The target was an FHA domain-containing protein from the TACK group of archaea, and the sequence used may represent a single domain of it. The site combined loops rich in cysteine and tyrosine with neighbouring strands and a short helical segment.

Target sequence: MVKVKCPYCNYEFDYDPHNPYCPNCGSVVPPPSQPQQQPQATPQQPTSQPRLAASRYVIYAVKQDGSRGKVAEVVEGGPEVVLGRYELYSYAWRDPDTISRVHVRFVVRNGKLYVRDDGSINGTYIDGQDIRGKGEVELPPGKEALLVNPKAPVIKLVAEPI

The binder was a nanobody (VHH) of 126 residues, with the starting sequence: EVQLQASGGGLVQAGGSLRLSCAASGRTFGLNMMAWFRQAPGKEREFVTAIFWRTGSTSYTDSVKGRFTISRDNAKNTVYLEMNSLKPEDTAVYYCATRFGGIGLSARDEENLNYWGQGTQVTVSS

The predicted pose of the binder on its target:
Amino acid sequence: MVKVKCPYCNYEFDYDPHNPYCPNCGSVVPPPSQPQQQPQATPQQPTSQPRLAASRYVIYAVKQDGSRGKVAEVVEGGPEVVLGRYELYSYAWRDPDTISRVHVRFVVRNGKLYVRDDGSINGTYIDGQDIRGKGEVELPPGKEALLVNPKAPVIKLVAEPI
Amino acid sequence: EVQLQASGGGLVQAGGSLRLSCAASGRTFGLNMMAWFRQAPGKEREFVTAIFWRTGSTSYTDSVKGRFTISRDNAKNTVYLEMNSLKPEDTAVYYCATRFGGIGLSARDEENLNYWGQGTQVTVSS
Repeated sequence: MVKVKCPYCNYEFDYDPHNPYCPNCGSVVPPPSQPQQQPQATPQQPTSQPRLAASRYVIYAVKQDGSRGKVAEVVEGGPEVVLGRYELYSYAWRDPDTISRVHVRFVVRNGKLYVRDDGSINGTYIDGQDIRGKGEVELPPGKEALLVNPKAPVIKLVAEPI
Repeated sequence: EVQLQASGGGLVQAGGSLRLSCAASGRTFGLNMMAWFRQAPGKEREFVTAIFWRTGSTSYTDSVKGRFTISRDNAKNTVYLEMNSLKPEDTAVYYCATRFGGIGLSARDEENLNYWGQGTQVTVSS
């Protein structure tokens, strides 16, 4: 029986290779005996030195009635976070099947949150600009990322530091 | 939107058992977990247990371990809470709750659950 730490939420649990899911946040956890680098270039080394502040962002899906649902937390030094149809469907204003299964990717670098369109069919839009093919784009606190359609959004995302 | 309906509460003597149900309906695509929280009169709502939809992975607050069991029926989009060896301190309104996504967000924190059922009263007499 091997204890592991979830790379997304830091929860410790007994790893079961037949059920490689974190019981705290539900994320897929890689096997402990075969270190996996995340598919991104994000550094994954643990920090042994004290930090005065760790940069963390919560990603919200904004519903059409103005309320918000938390959909992810992204932490500097942690794994990149992918959001797509499975995570976002229930928050869609319209046409939820137009969200790609792998749509956007979030990472925190140097205290700032970045978003990348991860090859979506219909695009990701910040300030009306399609960010497909533009790599990582900063998403400042409160700035909207619109999925699928910049004028009639399907999904609206905002982020706030914690 | 998804709707959650909790049921199965009631009055039971200490040492007894109850089974709660939480049925999900409506917009259920992407449903990946269900949690039970409870709130006793005058107290804050607290985490009881959770199950993750795709895997059946479960967690429990310490005070219910060995007495409560959470399970699911995927065909009915329904989660069950079997409560055994009930104690008066288990008296509370029991709520089921869920969220979509939630990567990196603890399911034990009620602020991370975006959809809530009405609740069902459990009363355990001494």

All structures and effects on binding were computed rather than measured. Residues were numbered sequentially along each chain, not by an antibody scheme. In each trial, a script mutated the best binder so far, termed the parent sequence.

## Trial 1: positions 101 and 105

Two CDR3 mutations were combined, G to Y at position 101 and L to M at position 105. G101 had grazed target V71 and E87, while L105 lay against the target strand from K70 to E73. Relative to the parent sequence, the pair gave a much poorer predicted binder. No reliable complex emerged. Tyrosine may have crowded the interface, but the two effects could not be separated.

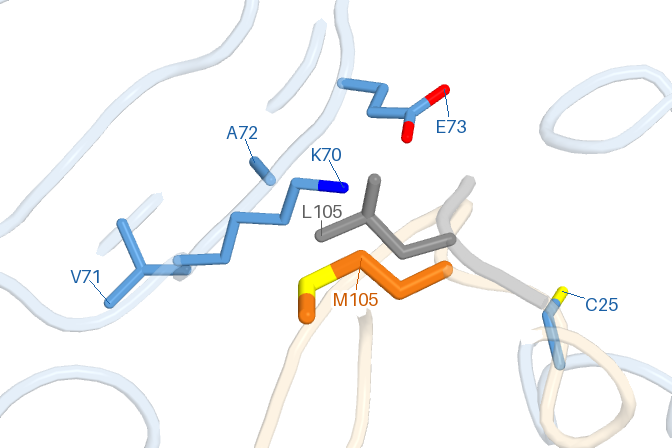
L to M at position 105, with the old side chain in gray, the new in orange, and target C25 and K70 to E73 in blue. Only one of the repeated predictions is pictured each time, with dashes for its possible hydrogen bonds; some don't hold up in repeat predictions, and the text doesn't count them.

## Trial 2: position 29

F to A at position 29 removed a CDR1 ring that had rested against target R85, Y86 and Y89. So mutated, the nanobody was predicted to bind less strongly. A29 reached only Y89, and the lost packing apparently outweighed a new salt bridge between binder E111 and target K70.

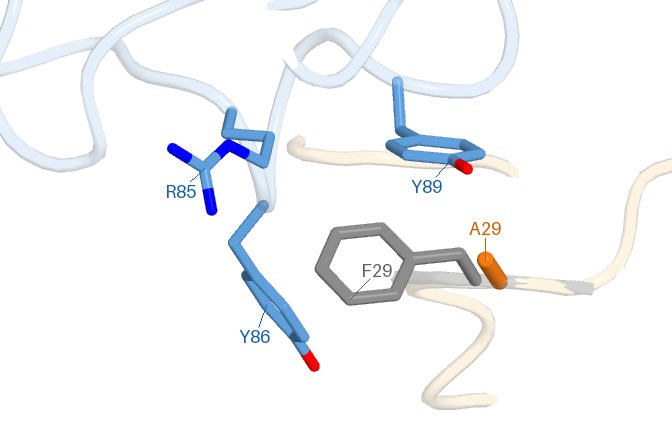
F to A at position 29, beside target R85, Y86 and Y89.

## Trial 3: position 52

F to H at position 52 altered a CDR2 residue covering target N24, C25 and G26. Owing to this mutation, the modelled complex weakened greatly. The binder could not be placed with confidence, suggesting that the smaller, more polar ring was a poor cover for this loop.

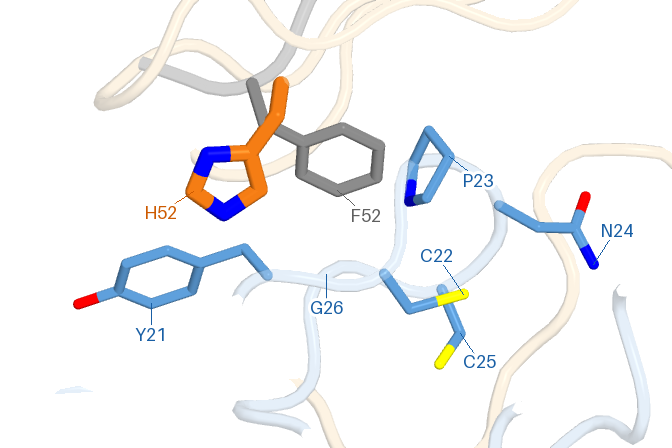
F to H at position 52, against the target loop from Y21 to G26.

## Trial 4: position 103

I to L at position 103 changed a residue that contacted target Y8 and V81 and formed backbone hydrogen bonds with V71 and E73. The result was a far poorer predicted binder than the parent sequence, with no dependable binding geometry. Since the two side chains are isomers, shape probably mattered: isoleucine branches near the backbone and favors the extended conformation used in strand pairing.

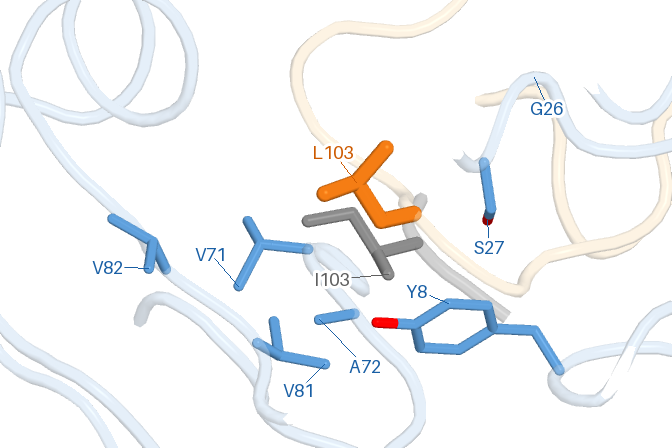
I to L at position 103, among target residues including Y8, V71 and V81.

## Trial 5: position 108

R to K at position 108 replaced an arginine hydrogen-bonded to target Y11. The mutant was expected to bind about as strongly, and the parent sequence was retained. K108 only brushed target Y11 and N24, so the hydrogen bond seemed dispensable when a long, positively charged side chain remained.

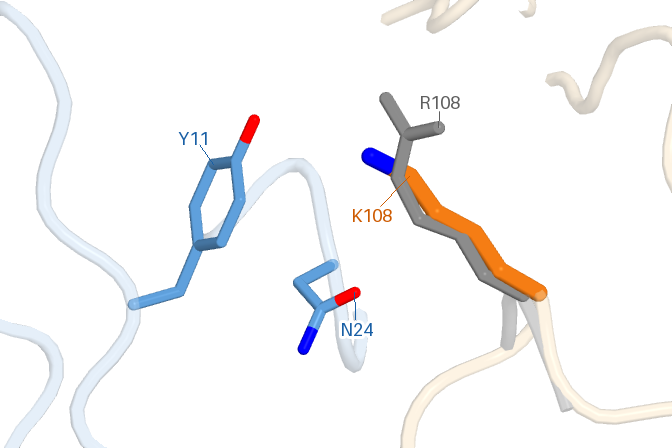
R to K at position 108, near target Y11 and N24.

## Trial 6: position 101

G to P at position 101 replaced the glycine in marginal contact with target V71 and E87. With this mutation, the predicted complex strengthened, and the variant became the parent sequence.

P101 settled against target Y86. Binder S57 and I103 gained contacts with target P23 and E87, respectively, and the backbone of binder G104 bonded to target S27. In exchange, binder F29 left target R85, and the backbones of binder F100 and G102 lost hydrogen bonds to target Y91 and V71. Proline may have stiffened CDR3 in a suitable shape while adding a compact nonpolar surface.

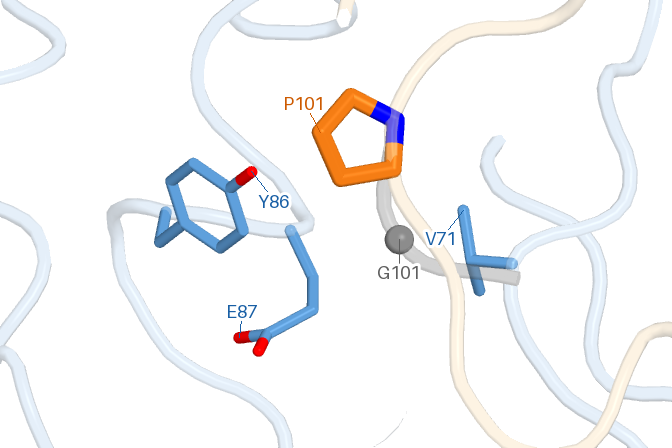
G to P at position 101, beside target V71, Y86 and E87.

## Trial 7: position 115

Y to L at position 115 removed a tyrosine at the end of CDR3 that hydrogen-bonded to target K63. Compared with the new parent sequence, this made a much poorer predicted binder. Its placement was uncertain. Leucine lacks both the hydroxyl and the aromatic ring, and this trial alone could not distinguish those losses.

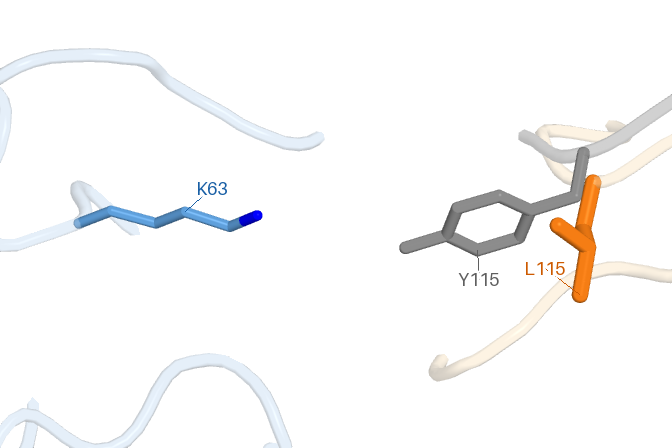
Y to L at position 115, near target K63.

## Trial 8: position 106

S to N at position 106 enlarged a side chain hydrogen-bonded to target N24. The mutated nanobody was computed to bind less strongly. N106 lost that bond and only skimmed target C9 and C25, while binder S59 lost its packing and hydrogen bond with target P23. Binder R54 gained contact with target Y21, and binder D109 no longer lay near the like-charged target E73, but these changes did not compensate. Serine's short reach probably suited the spacing better.

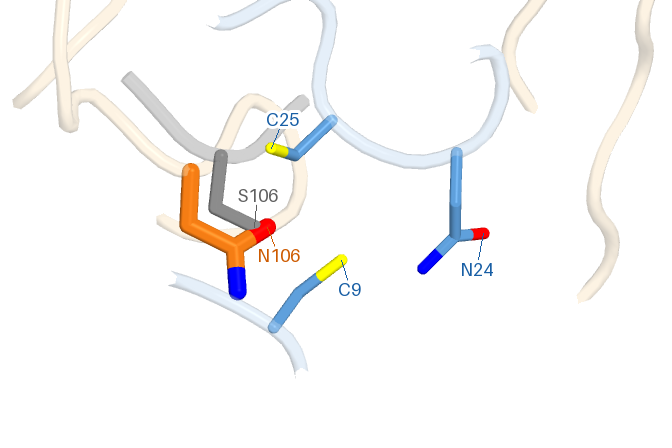
S to N at position 106, with target C9, N24 and C25.

## Trial 9: positions 52 and 104

F to Y at position 52 was paired with G to D at position 104. F52 had covered target P23 to G26, and the G104 backbone had bonded to target S27. As a result of the pair, the modelled complex weakened sharply, and no trustworthy arrangement was found. Either the added hydroxyl or the carboxylate could have been costly to bury.

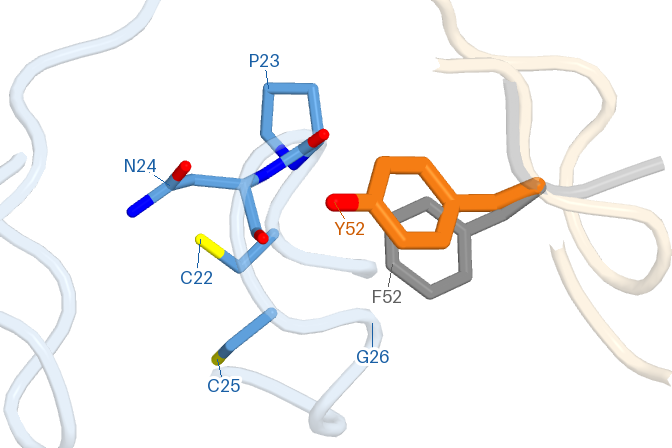
F to Y at position 52, with the variant laid onto the earlier design's pose beside target C22 to G26.

## Trial 10: position 114

N to A at position 114 shortened a CDR3 residue that by now made only slight contact with target Y91. The mutation made a better predicted binder and joined P101 in the parent sequence. A114 had no persistent target contact, but the backbone of binder E111 gained a hydrogen bond to target K70. The benefit was plausibly indirect, with the smaller residue letting the loop settle.

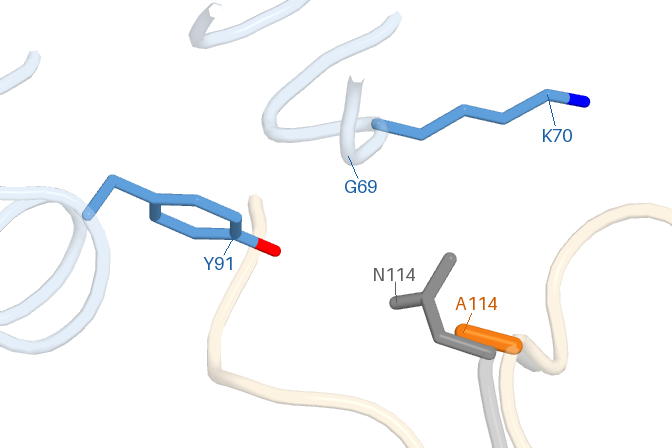
N to A at position 114, near target G69, K70 and Y91.

## Trial 11: position 108

R to L at position 108 replaced an arginine that now hydrogen-bonded to target Y11 and N24 and also leaned on N24. With leucine, the nanobody was predicted to bind far less strongly. The binder shifted, and L108 met target Y8. Binder I103 gained contact with target Y21, and G104 a backbone bond with target G26, but F52 lost target P23 and G26, and T55 its bond to target N19. Given that lysine was tolerated, the position appeared to need length with polarity or positive charge.

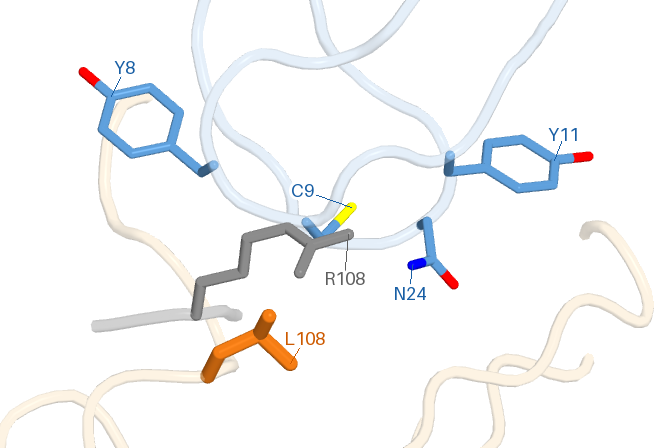
R to L at position 108, with target Y8, C9, Y11 and N24.

## Trial 12: positions 100 and 106

F to I at position 100 accompanied S to Q at position 106. F100 had lain against target S90 and Y91, and S106 had bonded to target N24. Owing to these mutations, the computed complex weakened greatly, leaving the new contacts undetermined. Glutamine may have been too long, as asparagine seemed to be, although loss of the aromatic ring could equally have been responsible.

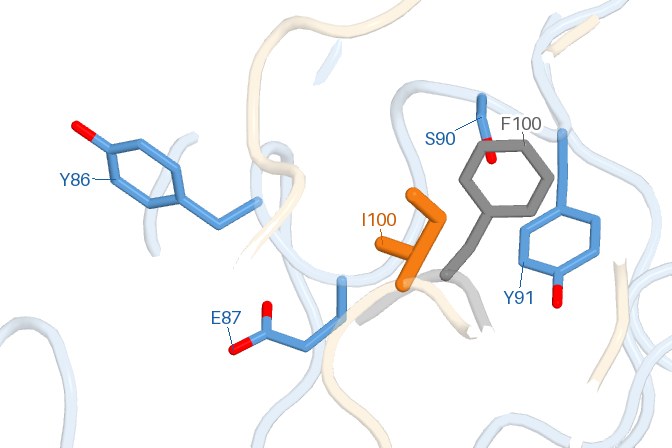
F to I at position 100, beside target Y86, E87, S90 and Y91.

## Trial 13: positions 57 and 105

S to A at position 57 was combined with L to F at position 105. The original residues contacted target P23 and the K70 to E73 strand, respectively. Relative to the parent sequence, the variant was a much poorer predicted binder. Both new residues kept those partners, so their own contacts did not explain the result. Elsewhere, binder S59 disengaged from target P23 and binder E111 lost its bond to target K70, suggesting a disturbed fit attributable to neither mutation individually.

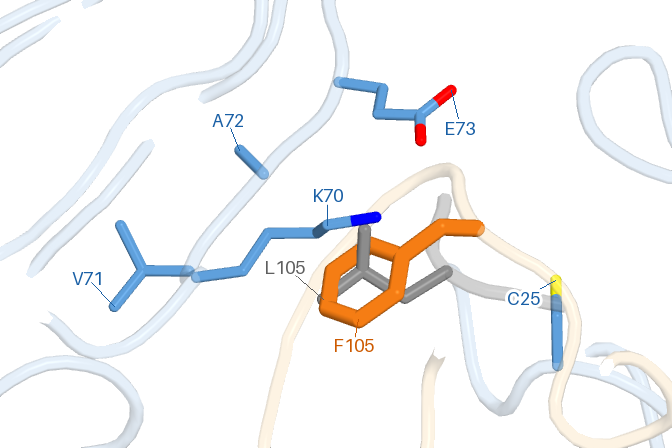
L to F at position 105, against target C25 and K70 to E73.

## Trial 14: position 102

G to D at position 102 added a charged side chain where glycine had lightly touched target C25, S27 and V71. The mutant was expected to bind far less strongly. It had no well-defined position on the target. The loop may have lacked room for aspartate or required the backbone freedom of glycine.

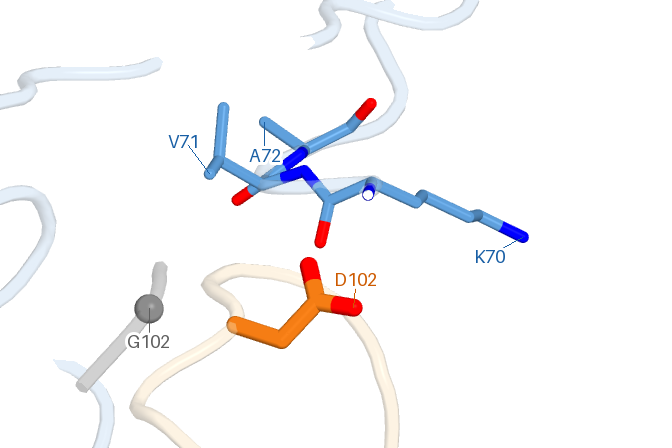
G to D at position 102, near target K70, V71 and A72.

## Trial 15: positions 53 and 111

W to L at position 53 was made together with E to S at position 111. W53 had no lasting target contact, whereas the E111 backbone bonded to target K70. Through these mutations, the modelled complex strengthened, and both entered the parent sequence.

L53 likewise made no stable contact, while S111 kept the backbone bond and added a side-chain hydrogen bond to K70. Binder S57 gained a bond to target N19, and binder R108 ceased to lean on target N24. The added polar contacts may have helped, but neither mutation was tested alone.

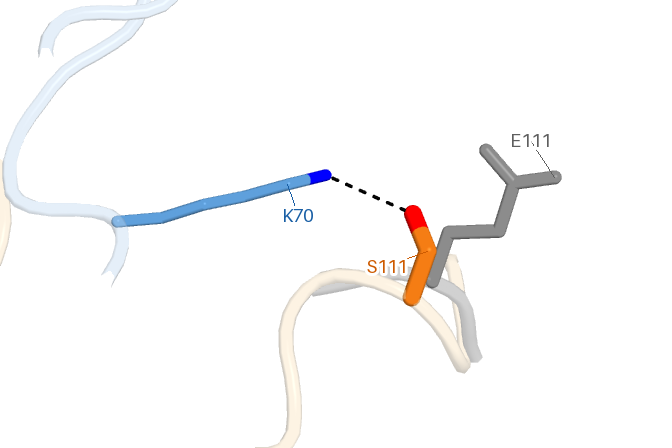
E to S at position 111, beside target K70.

## Trial 16: position 103

I to P at position 103 replaced the isoleucine seated among target Y8, V81 and E87 and paired with the backbone of V71 and E73. This made a far poorer predicted binder than the parent sequence. P103 retained V81, E87 and the E73 bond and reached target L83, but lost Y8 and the V71 bond. Binder P101 gained target E87, while binder S59 lost its bond to target P23. Proline has no amide hydrogen to donate and, like leucine, probably could not reproduce isoleucine's fit.

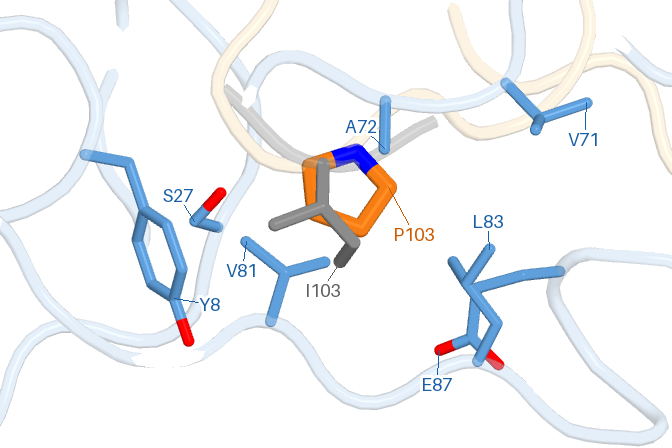
I to P at position 103, among target residues including Y8, V71, V81, L83 and E87.

## Trial 17: position 115

Y to W at position 115 exchanged the tyrosine bonded to target K63 for a larger aromatic residue. The mutant was predicted to bind about as strongly and was not carried forward. W115 made only glancing contact with K63. Since tryptophan was tolerated and leucine was not, an aromatic ring seemed more important than the hydrogen bond, perhaps as support for CDR3.

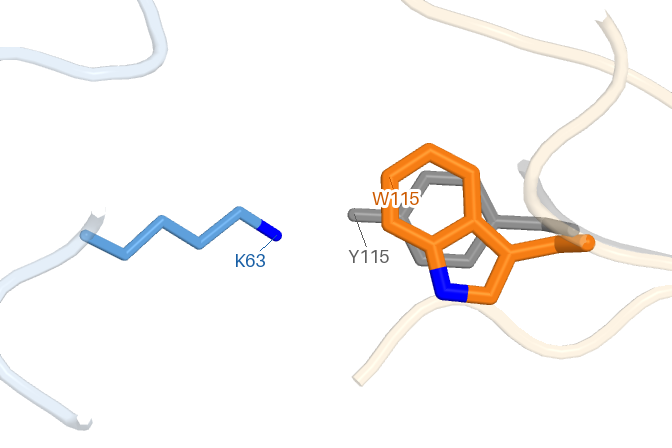
Y to W at position 115, near target K63.

## The final design and the preferences of the site

The best design carried G to P at position 101, N to A at position 114, W to L at position 53 and E to S at position 111. It was predicted to be a far better binder than the starting nanobody.

Final sequence: EVQLQASGGGLVQAGGSLRLSCAASGRTFGLNMMAWFRQAPGKEREFVTAIFLRTGSTSYTDSVKGRFTISRDNAKNTVYLEMNSLKPEDTAVYYCATRFPGIGLSARDESNLAYWGQGTQVTVSS

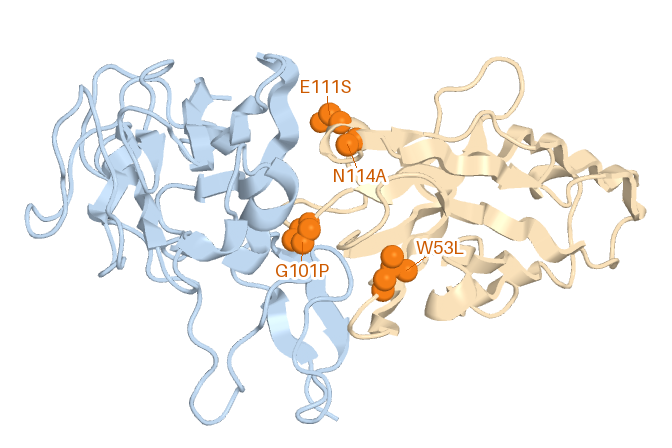
The final complex, with the target in pale blue, the binder in pale orange and the side chains that differ from the start as orange spheres.

The predictions favored a binder whose CDR3 bridged the target's strand, helix and cysteine-bearing loop. At the strand, they called for isoleucine at binder position 103, providing both a branched side chain and backbone pairing. L105 lay alongside, and the polar S111 and N112 engaged target K70. At the helix, compact P101 was preferred to glycine, next to aromatic F100, and phenylalanine at position 29 was preferred to alanine in the starting design. The target loop from N19 to S27 was best met by nonpolar, aromatic F52, with hydrogen bonds from the small residues T55, S57, S59 and S106, from R99 and from the backbones of G104 and A107. At the margins, the models favored a long cationic residue at position 108, alanine over asparagine at 114 and an aromatic ring at 115.

The changes to avoid, by the same predictions, were histidine at position 52, aspartate at 102, leucine or proline at 103, a longer polar side chain at 106, and leucine at 108 or 115. F100, G104 and L105 were changed only in unfavorable pairs, so the case for keeping them was less direct.